# Editing a minibinder against a two-component transcriptional regulator

The target is a two-component transcriptional regulator from Pseudomonadota, possibly just one domain of it.

Target sequence: MDTLTLDPSSHRVTVDGEALEMGPTEFRLLHFFMTHPERVYSRSQLLDRVWGRNTYVEERTVDVHILRLRKVLAPSGCDRFVQTVRGAGYRFSLQA

Starting binder, our first baseline: MKLYYAKIDTVDENGEPVYLIFEINEDGKVIDANYNDGLPLSEGAIELFERMKIDMPPAKSAPSIEERARVALEKNGYPDFAFVEIN

Co-folded model of the target and the binder:
């Protein structure tokens, strides 16, 4: 079983000790998800929580960053934890 | 390195709504295509991905990657799309 870990102080993400490289937005998105698992967040909620209220970023940008995060996680299989709930948004779940 | 994304509303192999997202590099090449839910592409989506790679016009024909993507997408029946630039 792959163990996904994220260290906020060092900005490191690893799976079974192997470092994963990702952009700063993907890191913040993963950090938010890992600290708020099992709940479904809409695109607007993710914008607010990850990008902040004063950013000029459209909701469609969220879908792109989810895709990029999944691509980073895919070689390890951990992309299965980032789930699309059609019509509602996205969820992070280790019970997948 | 800059990457660009074009997102369209389409249907999967079961006729259910899904977003298809094309990844485009700074040379205007369509280098990948993915559904927003991470599931495998349908035969139709694979065909569209291949057509997009062919139909992207050259850099001199349009002022931006976005307008080049619009040309290719309109040719393939998707005049409405969302465009995202990632630095």
């Amino acid at each position: 079983m792959d163990t996904l870990t994220l260290d906020p102080s060092s900005h490191r993400v690893t799976v079974d000790g192997e470092a994963l490289e990702m952009g700063p937005t993907e890191f913040r998105l993963l950090h938010f998800f890992m600290t708020h698992p099992e709940r479904v967040y809409s695109r607007s909620q993710l914008l607010d929580r990850v990008w902040g209220r004063n950013t000029y970023v459209e909701e469609r940008t969220v879908d792109v960053h989810i895709l990029r995060l999944r691509k980073v996680l895919a070689p390890s299989g951990c992309d299965r934890f980032v789930q699309t709930v059609r019509g509602a948004g996205y969820r992070f779940s280790l019970q997948a | 390195m800059k990457l660009y994304y074009a997102k369209i509303d389409t249907v999967d192999e079961n006729g259910e709504p899904v977003y298809l997202i094309f990844e485009i590099n700074e040379d205007g090449k369509v280098i990948d295509a993915n559904y927003n839910d991470g599931l495998p592409l349908s035969e139709g989506a694979i065909e569209l991905f291949e057509r997009m790679k062919i139909d992207m016009p050259p850099a001199k024909s349009a002022p931006s990657i976005e307008e080049r993507a619009r040309v290719a997408l309109e040719k393939n029946g998707y005049p409405d799309f969302a465009f995202v630039e990632i630095n």

Every structure and binding outcome here is a computed prediction, with nothing measured.

## 1. D32E and D37Y

Does the D32E/D37Y candidate bind more tightly than the baseline?

Result: No, predicted binding is far weaker. In the baseline, binder Asp32 forms a salt bridge with target Lys71, while the loop residue Asp37 pairs with target Arg86 and rests against Thr84. Glutamate lengthens the first side chain, and tyrosine trades the second's charge for bulk. The candidate cannot be placed reliably on the target, so either could be responsible.

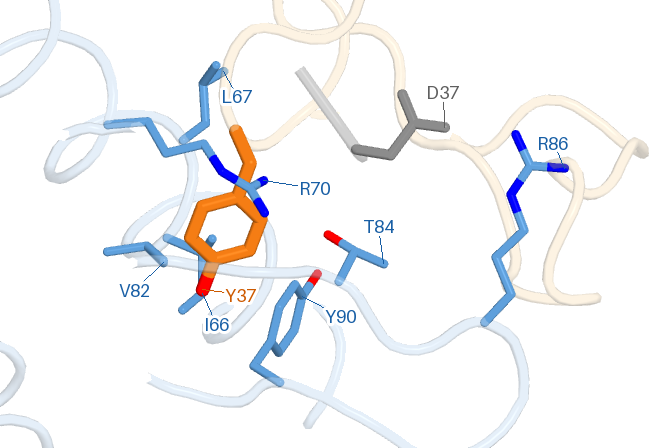
D37Y laid onto the baseline's pose, with the old side chain gray, the new one orange and target residues, including Thr84 and Arg86, blue. Only one of the repeated predictions is pictured each time, with dashes for its possible hydrogen bonds; the description keeps to bonds found in a majority of the models.

## 2. D12P and N34Y

Do D12P and N34Y damage the interface?

Result: Yes, binding is expected to suffer badly. Binder Asp12, on strand 1, pairs with target Arg86, and Asn34, on strand 3, lies against target Leu67. Proline removes the charge and generally disrupts strands, while tyrosine may crowd the leucine. With no trustworthy model of the complex, both explanations are inferences.

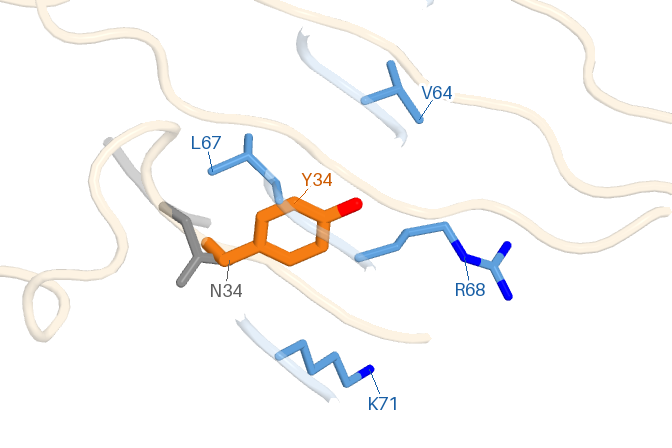
N34Y near target Val64, Leu67, Arg68 and Lys71.

## 3. N34Y and A82W

What happens when the binder carries N34Y and A82W?

Result: Predicted binding deteriorates. Large rings replace binder Asn34, beside target Leu67, and strand 4's Ala82, beside target Arg60. There may be too little room against the target helix, though the new contacts are uncertain.

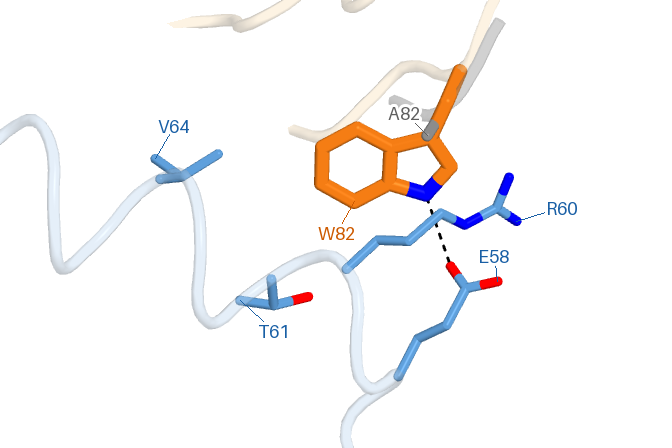
A82W near target Glu58, Arg60, Thr61 and Val64.

## 4. D37Q and V84I

D37Q with V84I: good idea or bad idea for binding?

Result: Bad idea by the prediction, as binding drops. Glutamine removes the charge that binder Asp37 offers target Arg86. Isoleucine enlarges binder Val84, which already sits against target Arg60, Thr61 and Val64. No dependable pose emerges to show which matters.

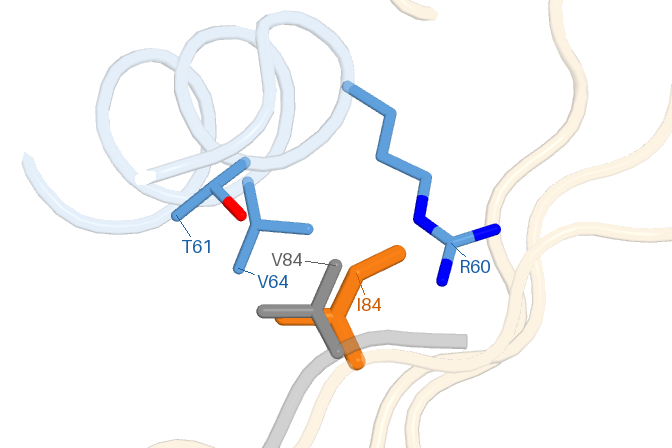
V84I beside target Arg60, Thr61 and Val64.

## 5. K7H and N34F

Where does K7H/N34F belong: stronger binder, weaker binder or no change?

Result: A far weaker binder, as modelled. Binder Lys7, on strand 1, forms a salt bridge with target Asp63 that a mostly neutral histidine is unlikely to keep. The pose is unresolved, but another loss with a ring at binder position 34 suggests that bulk fits poorly against target Leu67.

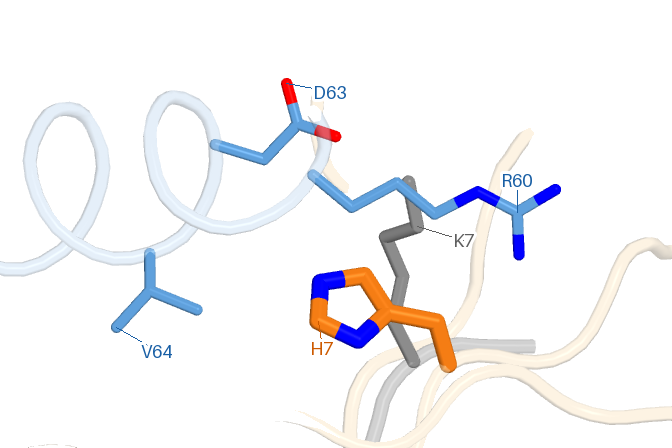
K7H near target Arg60, Asp63 and Val64.

## 6. M1S and K7A

Does the M1S/K7A candidate hold the target more tightly?

Result: Yes, predicted binding is far tighter, and both edits enter the baseline. Binder position 1 makes no lasting contact either way, which points to K7A without isolating it. Lys7 pairs with target Asp63 but also sits near the positive Arg43, whereas alanine only grazes target Arg60 and Val64.

Binder Asp9 now pairs with target Arg60, and binder Tyr19 settles against Arg43 and Arg60, although binder Tyr5, Val84 and Ile86 lose some packing. Removing the lysine plausibly relieves repulsion and makes room for its neighbours.

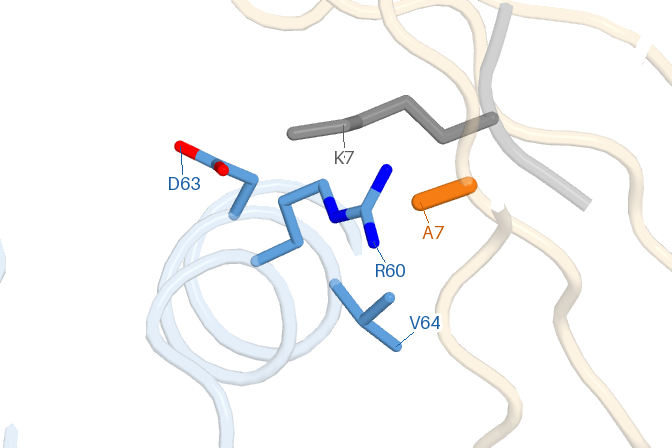
K7A near target Arg60, Asp63 and Val64.

## 7. I21L and I86W

Do I21L and I86W harm the interface?

Result: Yes, modelled binding suffers greatly. On binder strand 2, Leu21 touches target Asp63, Val64 and Leu67, as isoleucine does. On strand 4, Trp86 keeps contact with target Arg68 and adds a hydrogen bond to Glu26. Binder Tyr19 leaves target Arg60, but other contacts form, so the contacts do not readily explain the loss.

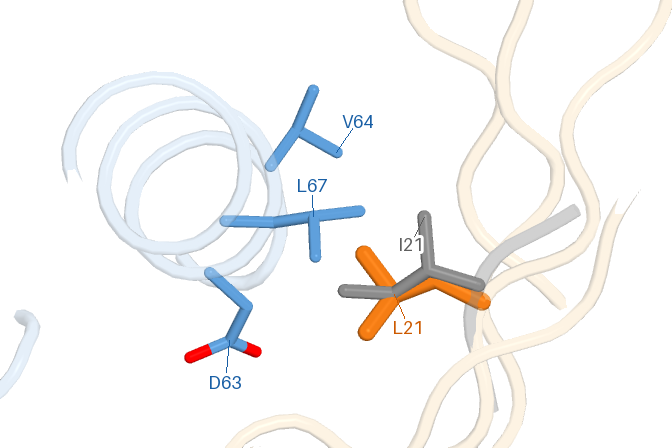
I21L against target Asp63, Val64 and Leu67.

## 8. L3E and P63E

How does binding respond to L3E and P63E?

Result: It is predicted to improve, and both edits are carried forward. Binder Leu3, on strand 1, only brushes target Arg68, while glutamate forms a salt bridge with it. Binder position 63, in a loop, has no stable contact before or after, making the new charge pair the likelier cause.

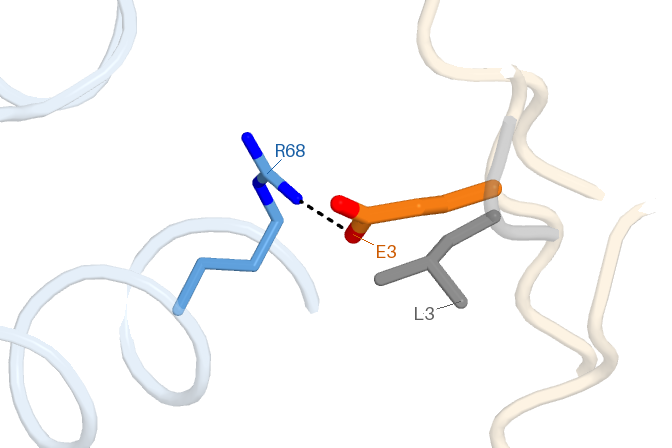
L3E beside target Arg68.

## 9. E3I and I8Q

Is E3I with I8Q a good or bad move?

Result: A bad one for predicted binding, which drops sharply. Isoleucine cannot keep binder Glu3's salt bridge to target Arg68. Binder Ile8 scarcely meets target Arg60, but a polar replacement might unsettle strand 1. The candidate has no reliable pose to test either idea.

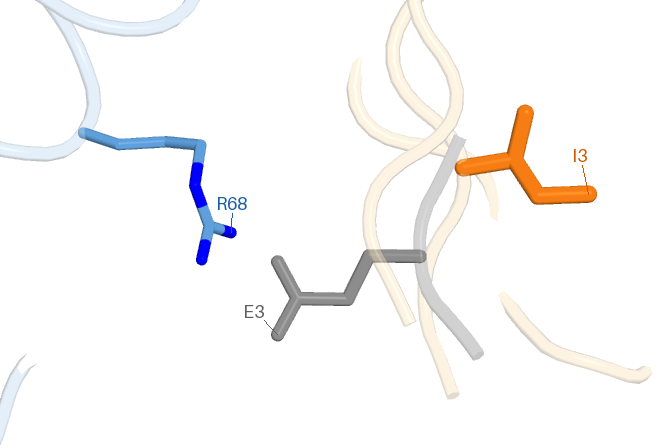
E3I laid onto the baseline's pose, beside target Arg68.

## 10. Y5F and I86Y

Is the Y5F/I86Y candidate stronger, weaker or unchanged?

Result: Far weaker in the prediction. Binder Phe5 still lies against target Val64 and Arg68, but without tyrosine's hydroxyl it loses the hydrogen bond to Arg68. Binder Tyr86 stays on Arg68 and reaches target Glu26 and His65. The missing bond may be costly, or a large ring may be unwelcome at position 86, as candidate 7 also suggests.

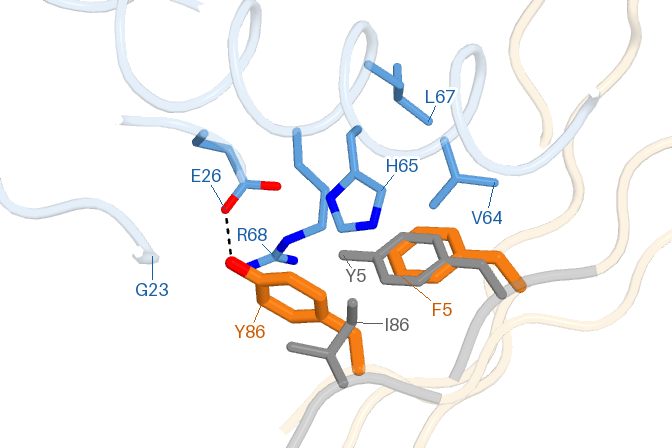
I86Y and Y5F near target Glu26, Val64, His65 and Arg68.

## 11. D80H and F81W

Do D80H and F81W tighten binding?

Result: No, computed binding is much weaker. Binder Asp80, in a loop, forms a salt bridge with target Arg60, which histidine merely skims. The ring at binder position 81 makes little contact before or after. Binder Asn36 also loses its backbone hydrogen bond to target Thr84, so the cost may include a wider shift.

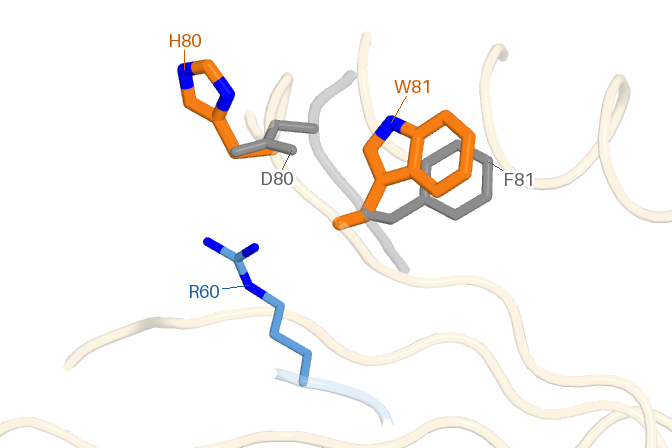
D80H and F81W beside target Arg60.

## 12. A7Q and K60E

Would A7Q and K60E hurt the interface?

Result: Yes, binding is expected to suffer. Binder Gln7 gains a hydrogen bond to target Asp63 and presses against Arg60, but binder Asp9 and Tyr19 lose their hold on that arginine. Binder position 60 has no steady contact either way. The longer side chain at position 7 seems to displace more than it contributes.

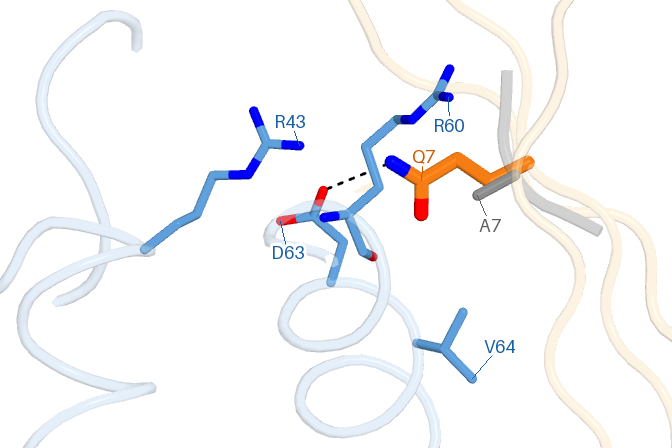
A7Q among target Arg43, Arg60, Asp63 and Val64.

## 13. N36Q and L39E

What do the loop edits N36Q and L39E do to binding?

Result: Modelled binding deteriorates. Binder Gln36 keeps the backbone hydrogen bonds to target Arg70 and Thr84, but loses asparagine's hydrogen bond to Tyr90 and its packing against Asp63. Binder Glu39 only just reaches target Arg86. Glutamine may be too long for this spot.

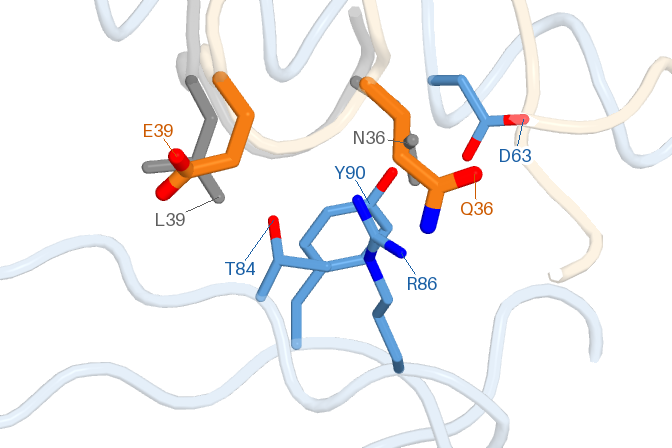
N36Q and L39E near target Asp63, Thr84, Arg86 and Tyr90.

## 14. Y19V and D37T

Y19V plus D37T: good idea or bad?

Result: Good idea, as predicted affinity rises, and both edits join the baseline. On binder strand 2, Val19 keeps contact with target Asp63 but gives up tyrosine's contacts with Arg43 and Arg60. Binder Thr37 rests against target Arg86 in place of a salt bridge, and binder Pro17 gains a backbone hydrogen bond to that arginine. The compact side chains may let this region settle better, though neither edit is tested alone.

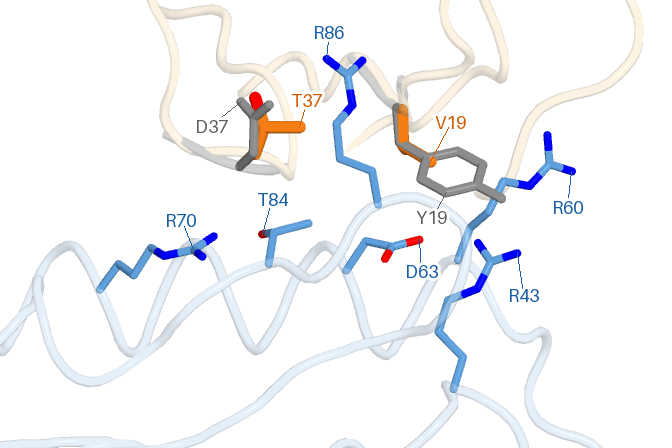
Y19V and D37T near target Arg43, Arg60, Asp63 and Arg86.

## 15. N36D and L39E

Which bin fits N36D/L39E: stronger, weaker or no change?

Result: Essentially no predicted change, so the baseline stays. Binder Asp36 keeps the backbone bonds and pairs with target Arg43, but loses the Tyr90 bond and lies near the negative Asp63. These effects may cancel. Binder Glu39 again grazes target Arg86, and its apparent tolerance here points to glutamine as the problem in candidate 13.

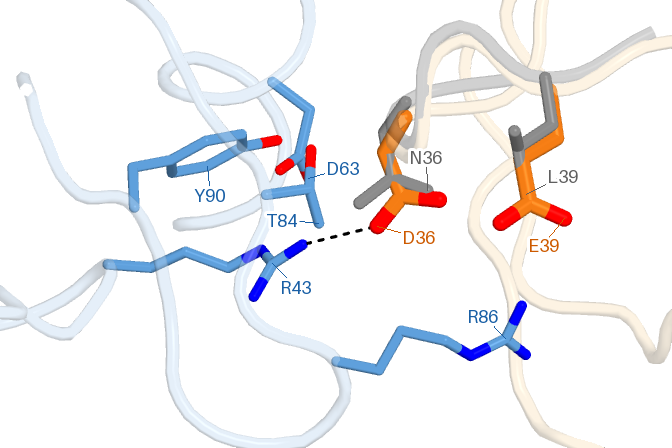
N36D and L39E near target Arg43, Asp63, Arg86 and Tyr90.

## 16. A7K and V84M

Does the A7K/V84M candidate bind more tightly than the baseline?

Result: No, it is predicted to bind far more weakly. Unlike alanine, binder Lys7 engages target Glu58 and Thr61, while binder Met84 keeps valine's contacts with Thr61 and Val64. However, binder Val19 leaves target Asp63, and binder Asn36 and Asp80 lose hydrogen bonds to target Tyr90 and Arg60, respectively. A long residue at position 7 may again disturb the fit, though methionine could contribute.

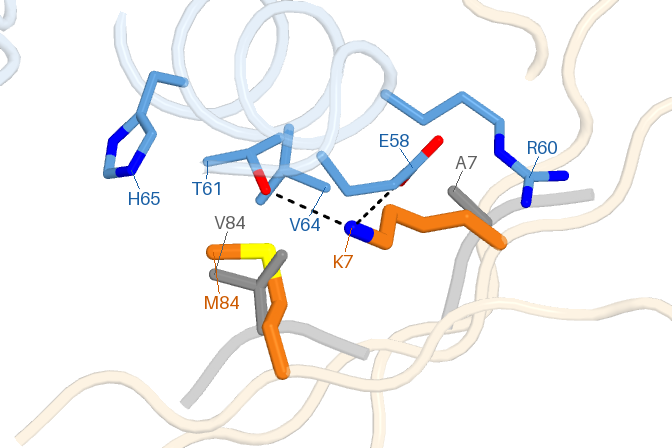
A7K and V84M near target Glu58, Arg60, Thr61 and Val64.

## What this target wants

The best design is candidate 14, predicted to bind far better than the start. It carries M1S, L3E, K7A, Y19V, D37T and P63E.

Final sequence: SKEYYAAIDTVDENGEPVVLIFEINEDGKVIDANYNTGLPLSEGAIELFERMKIDMPPAKSAESIEERARVALEKNGYPDFAFVEIN

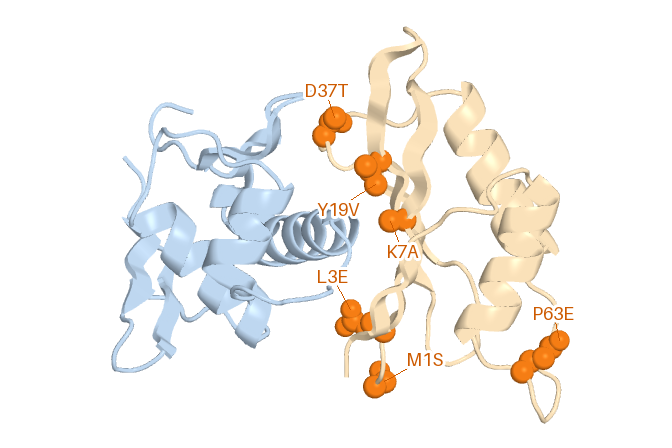
The final complex, with the target pale blue, the binder pale orange and side chains that differ from the start as orange spheres.

The predictions favor a compact hydrophobic centre, with binder Tyr5, Ile21 and Val84 covering target Val64, and Ile21 and Asn34 meeting target Leu67. Around it, they favor acidic binder residues facing the target's positive ones: Glu3 with Arg68, Asp9 and Asp80 with Arg60, Asp12 with Arg86, and Glu23 and Asp32 with Lys71.

They also favor alanine at binder position 7, valine at 19 together with threonine at 37, and Tyr5's hydrogen bond to target Arg68. At binder position 36, asparagine or aspartate suits the loop that bonds to target Arg70 and Thr84.

Since edits come in pairs, individual blame is tentative, but the predictions argue against long side chains at binder position 7, aromatic rings at 34 and 86, extra bulk at 82 and 84, and losing the acids at 3, 12 and 80.